How can one small binder grip both the greasy face of a helix and the polar backbone along the edge of a strand? That is the chemical problem posed by this site on the S26 family signal peptidase from Ferrimicrobium sp. All structures and binding outcomes here are computed, and none comes from an experiment.

Target: MRRRARLALSLPSLVMASGALAWAMVQRYEVVGDSMCPTLTHGDRLLVLKWRWVPVGRILVLQDSHSDDPFIKRLVRRSHSSIWVEGDNSLGSTDSRQLGWFSNKSVVGWAIYRYYPSSRAGSLIGE

Starting binder: MDPDPADRAMFNMFHGHLNYLEREVDKSDLSEEEKEEIKSILNELKILLIEIYEEKQKTFKVQ

Here is the predicted structure of the unmutated complex.
Amino acid sequence: MRRRARLALSLPSLVMASGALAWAMVQRYEVVGDSMCPTLTHGDRLLVLKWRWVPVGRILVLQDSHSDDPFIKRLVRRSHSSIWVEGDNSLGSTDSRQLGWFSNKSVVGWAIYRYYPSSRAGSLIGE
Amino acid sequence: MDPDPADRAMFNMFHGHLNYLEREVDKSDLSEEEKEEIKSILNELKILLIEIYEEKQKTFKVQ
């Protein structure tokens, strides 16, 4: 009785806790502007995993202390506690090329999927 | 704010599981003090789920 009750509480609850965590870690974002063109376009809607350990070369969202709005850029280089980020549209992006290094603490998350528009929907992990 | 039906289903599922756990705690052979401690944690988790659900209804802008 007690062993079955403990197993029932631990296994289904672990599955539910893991699912709730994964659900809580994903947030919807909408792209404004052209800094990531052609990879991302104004109006694209993304799923962002709220996870600070984004692999180099991937698309991340960051929140700079000098701006109210978060930015979406590509992680080009990481050095200890700092990141170097660049927009894919070099002519239309204000990024580390002008502003220098950002703190790792600025990272909000990893843009992993475009869910809108449907014609361009898909995983961003390979981007 | 337009509620996403999928997010509502996820919330109901997770919140329902916490209600199930509360009932299992009430049925257990734990002391009343232990039951109250666990139920306090479960209530905190329910509040957290409501906050997550409210955040999920937003689409943030990113430049």

Substitutions are always in the binder. Each mutant is compared with the parent sequence, the best design so far.

Problem: Binder M10, in the first helix, rests on target W23. Is M10->F predicted to mature affinity?

Solution: No, predicted affinity stays flat, and the parent sequence stands. Phenylalanine meets the same tryptophan, so either hydrophobic side chain seems adequate.

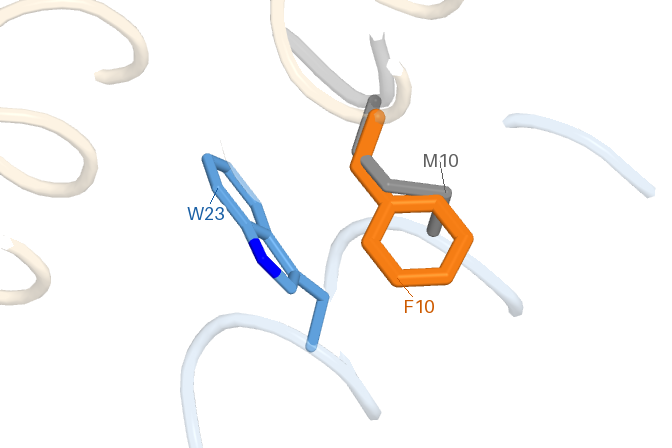
M10->F beside target W23, with the old side chain gray, the new one orange and target residues blue. In every panel, a dashed line is a polar contact in that particular model; some don't hold up in repeat predictions, and the text doesn't count them.

Problem: Neither M1 at the binder's tip nor S40 in its second helix makes lasting target contact. Is the M1->F, S40->K mutant expected to bind less well than the parent sequence?

Solution: No, it is predicted to bind better, and both substitutions carry forward. F1 reaches target Y113, while binder P3 gains target Y115 and binder F11 gains target W23. K40 stays off the interface. Added aromatic contact is a plausible cause, but the substitutions are not tested separately.

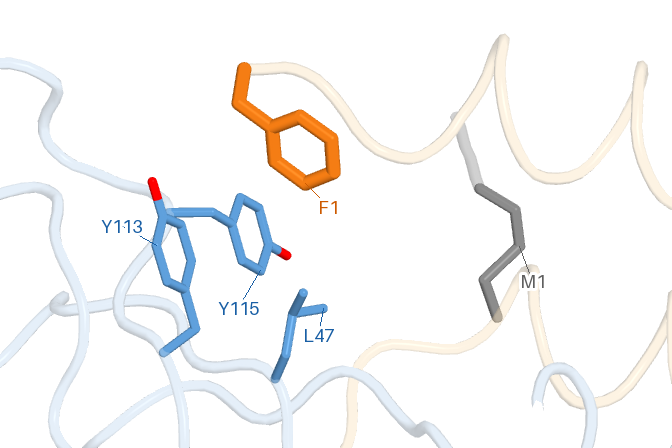
M1->F with target L47, Y113 and Y115, the old binder overlaid on the new pose.

Problem: In the binder's strand, F60 lies against target Q27 and Y29 and pairs its backbone with target R28 and E30. Binder K61 touches target V32 and forms a salt bridge with E30. Predict how F60->H with K61->R shifts affinity.

Solution: In neither direction; affinity is likely unchanged. H60 preserves the old contacts, while R61 keeps target V32 but loses the salt bridge. Binder H17 and T59 lose touch with target P12 and R28, respectively. The intact backbone pairing may matter more than these losses.

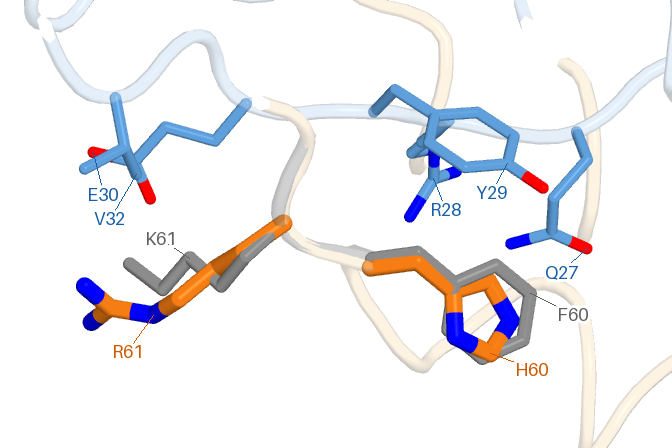
F60->H and K61->R along target Q27, R28, Y29, E30 and V32.

Problem: Binder F60 sets its ring against target Q27 and Y29. Would F60->N count as affinity-maturing in the prediction?

Solution: No, computed affinity holds level. N60 gives up target Q27, keeps Y29 and the strand pairing, and adds a hydrogen bond to the backbone of target R28. A ring appears optional here.

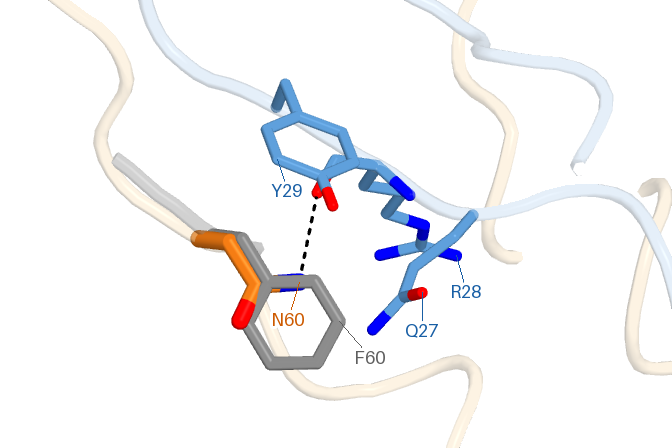
F60->N near target Q27, R28 and Y29.

Problem: Binder M13, in the first helix, touches target M16. Binder V62 nestles among target Y29, V31, V61, P70, F71 and I72, with its backbone bonded to target E30 and V32. Is the M13->E, V62->I mutant predicted to bind less well?

Solution: No, about as well, so the parent sequence stays. I62 retains the valine's contacts, E13 only grazes target M16, and binder H17 loses target P12. The pocket seems to accept one extra carbon, though opposing effects could cancel.

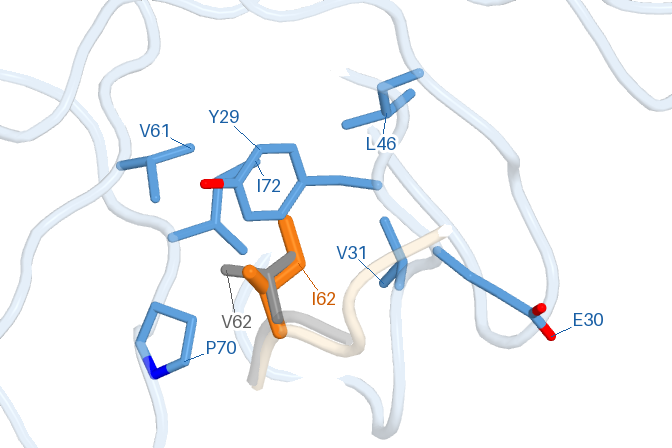
V62->I among target Y29, V31, V61, P70 and I72.

Problem: Binder F1 contacts target Y113. Binder D7, in the first helix, hydrogen-bonds to target W23 and forms a salt bridge with target R28. Predict the direction in which F1->M with D7->G moves affinity.

Solution: Downward; affinity likely drops sharply, and the mutant is discarded. M1 makes no lasting contact, and G7 merely brushes target W23. Binder P3 loses target Y115, and binder D4 still touches target R28 but without its salt bridge. Lost polar bonds, lost aromatic contact and glycine's tendency to loosen helices could all contribute.

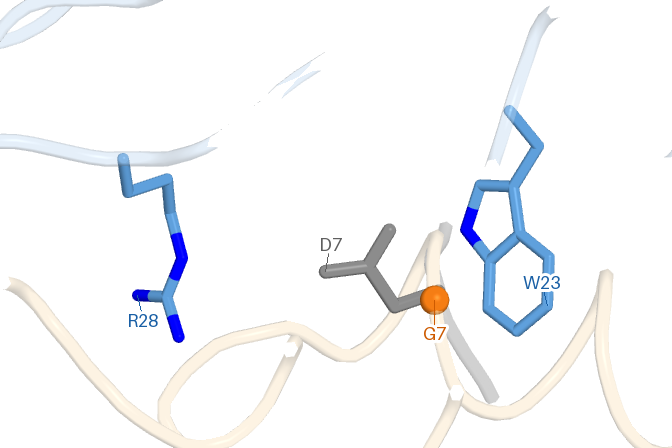
D7->G with target W23 and R28.

Problem: Binder F14, in the first helix, covers target M16, G19, A20 and W23. Is F14->W expected to mature affinity?

Solution: No, it erodes predicted affinity and is dropped. W14 keeps those neighbors and hydrogen-bonds to the backbone of target M16, and binder I38 gains target R4. However, binder H17 no longer fits against target P12 and S13. The larger ring may disturb how the helices sit together.

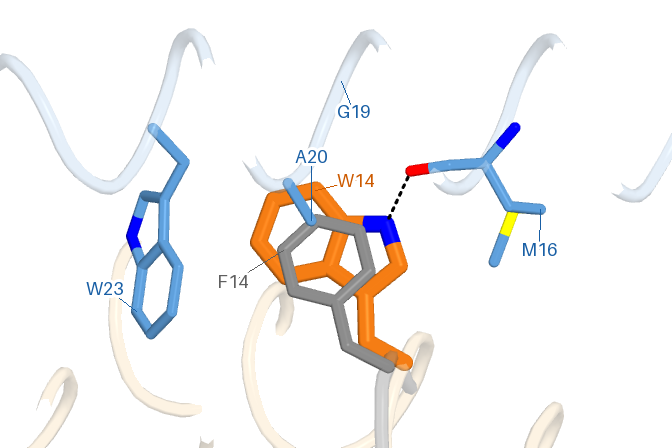
F14->W over target M16, G19, A20 and W23.

Problem: One helical turn further on, binder H17 touches target P12, S13 and M16 and hydrogen-bonds to S13. Does the H17->Y mutant have weaker predicted binding than the parent sequence?

Solution: No, it is predicted to bind better and becomes the new parent sequence. Y17 keeps these interactions and adds a hydrogen bond to the backbone of target S13. A ring tipped with a hydroxyl probably suits this partly polar patch.

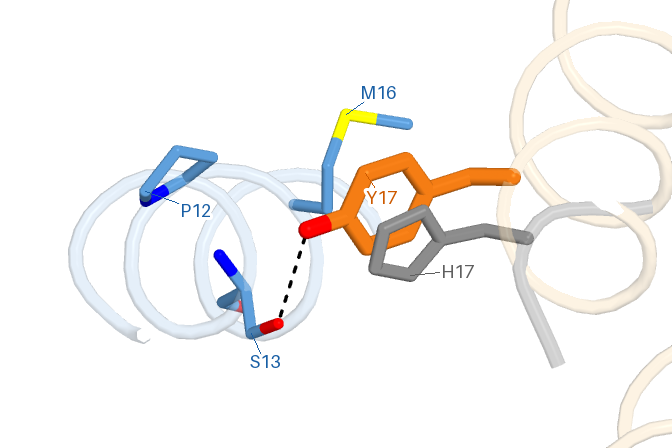
H17->Y beside target P12, S13 and M16.

Problem: With Y17 in place, binder M10 still leans on target W23. Predict which way M10->F shifts affinity now.

Solution: Neither way; affinity is likely unchanged, and methionine stays. F10 again touches only target W23, apparently offering nothing extra.

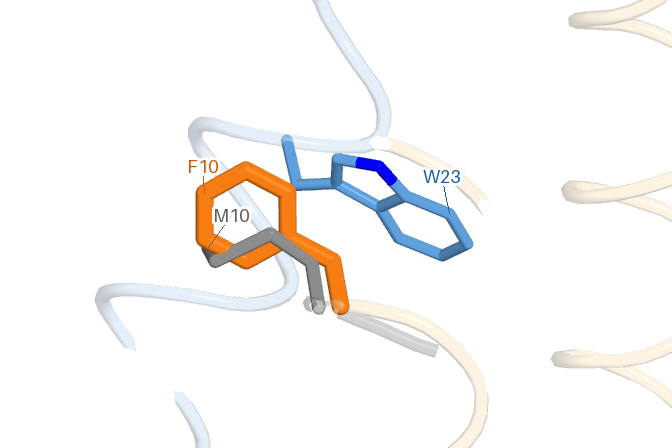
M10->F against target W23.

Problem: Binder P5, early in the first helix, has no persistent contact with the target. Would P5->E be an affinity-maturing substitution in the prediction?

Solution: Yes, it matures predicted affinity and joins the parent sequence. E5 does not engage the target either, but binder F1 gains target L47. Glutamate is favorable near a helix's amino end and may help position the tip, although the contacts do not establish this.

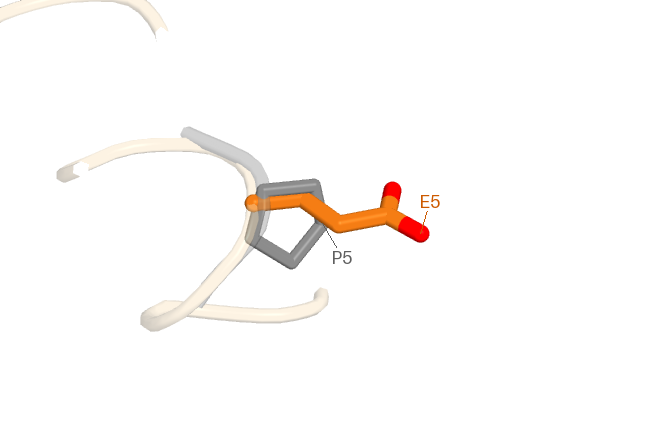
P5->E, with no target residue near enough to draw.

Problem: Binder L30, in the loop between the helices, grazes target R2. Binder E55, in the second helix, makes a backbone hydrogen bond to target Q27. Is the L30->K, E55->I mutant expected to bind less well?

Solution: No, predicted binding is about equal, and neither substitution is kept. K30 only skims target R6. I55 preserves the bond to target Q27, presumably because a backbone bond needs no particular side chain.

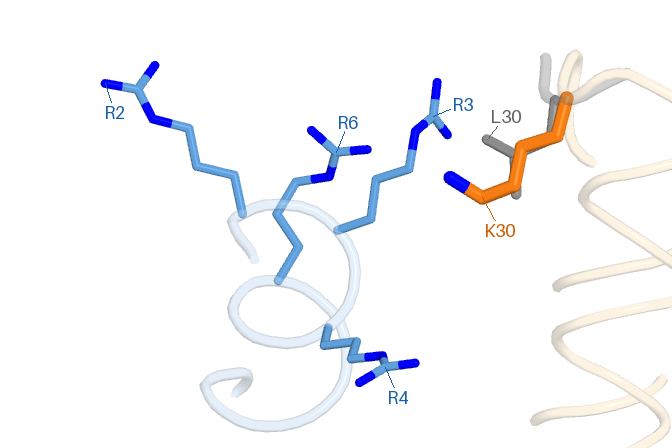
L30->K near target R2, R3, R4 and R6.

Problem: Binder L30 has just a glancing contact with target R2. Predict the effect of L30->F on affinity.

Solution: Affinity likely neither rises nor falls, so leucine remains. F30 settles against target R4, but this loop appears too peripheral for the contact to matter.

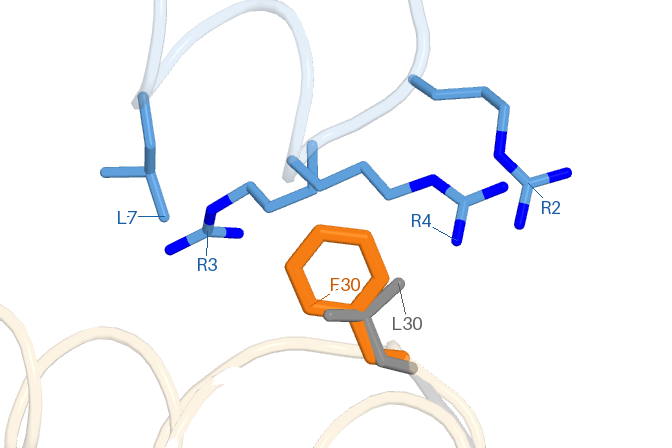
L30->F near target R2, R3, R4 and L7.

Problem: Binder V62 occupies the pocket lined by target Y29, V31, V61, P70, F71 and I72. Is V62->W predicted to mature affinity?

Solution: No, it erodes predicted affinity severely and is rejected. W62 keeps the backbone pairing but loses target V31. Binder K61 loses its salt bridge to target E30, binder E55 its bond to target Q27, and binder L49 its contact with target W23. A pocket that accommodates valine or isoleucine is probably too tight for tryptophan, forcing the binder to shift.

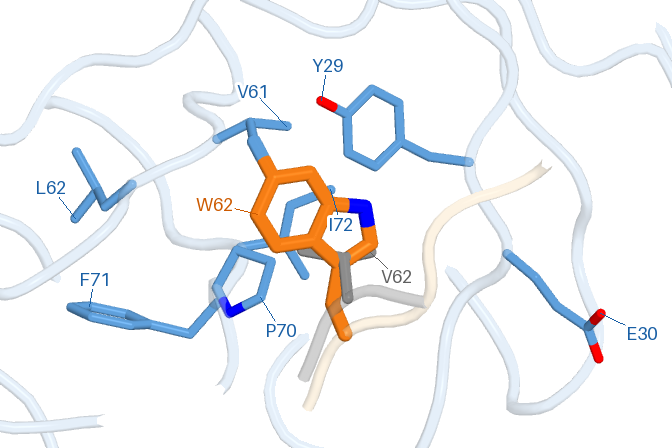
V62->W among target Y29, V61, P70, F71 and I72.

Problem: Binder H15, in the first helix, has no regular partner on the target. Does the H15->M mutant bind less well in the prediction?

Solution: No, it is expected to bind just as well, leaving the parent sequence unchanged. M15 also stays clear of the target, which probably explains the tie.

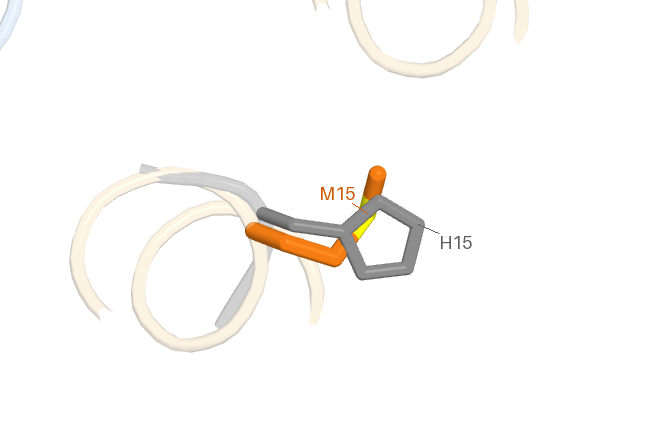
H15->M, with no target residue close enough to show.

Problem: At the start of the first helix, binder P3 touches target R28 and Y115, while further along binder M13 meets target M16. Predict how P3->Y with M13->W shifts affinity.

Solution: Downward; affinity likely drops, and neither substitution is retained. W13 still meets target M16. Y3 keeps the proline's partners and adds target L47, but binder F1 loses target L47 and Y115. The tyrosine may crowd out F1, though W13 could share the responsibility.

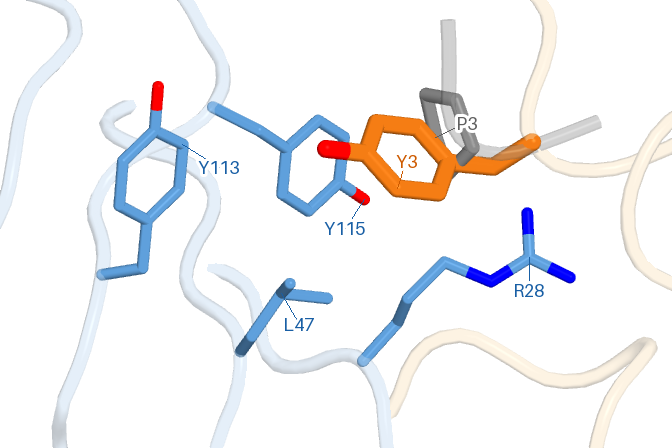
P3->Y with target R28, L47, Y113 and Y115.

Problem: Binder D7 links target W23 and R28 through a hydrogen bond and a salt bridge. Would D7->I be predicted to mature affinity?

Solution: No, computed affinity falls steeply, and aspartate stays. I7 touches target R28 but makes neither polar bond. Binder K56 gains contact and a backbone hydrogen bond with target A24, while binder E55 loses its bond to target Q27. This lone substitution suggests that the carboxylate is important, consistent with the earlier glycine mutant.

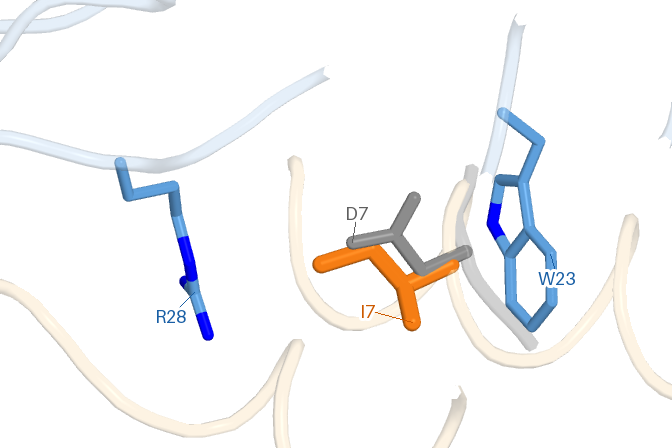
D7->I beside target W23 and R28.

The best design overall carries M1->F, P5->E, H17->Y and S40->K. It is predicted to bind far better than the starting binder, and its interface is modelled with confidence.

Final binder: FDPDEADRAMFNMFHGYLNYLEREVDKSDLSEEEKEEIKKILNELKILLIEIYEEKQKTFKVQ

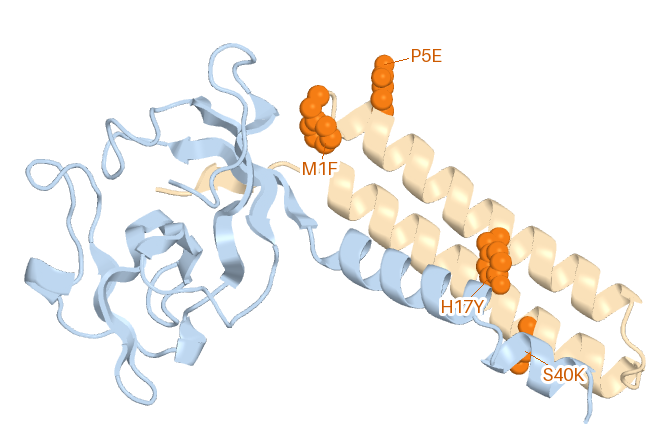
The whole final complex, with the target pale blue, the binder pale orange and side chains that differ from the start as orange spheres.

What does this target want from a binder? Along its helix, the predictions favor phenylalanine at binder position 14 over target G19 and A20, tyrosine at 17 beside target S13, and hydrophobic cover for target W23, with methionine or phenylalanine serving at binder position 10. They strongly favor aspartate at 7, bonded to target W23 and R28. At the binder's tip, the favored combination is F1, P3 and E5, with F1 against target L47, Y113 and Y115.

Along the target's strand, the predictions favor backbone pairing through binder positions 60 and 62, with a compact branched side chain, valine or isoleucine, at 62. Binder positions 15, 30, 55, 60 and 61 appear tolerant of the substitutions tried. The predictions argue against removing the carboxylate at 7, placing tryptophan at 14 or 62, or enlarging 3 and 13 together.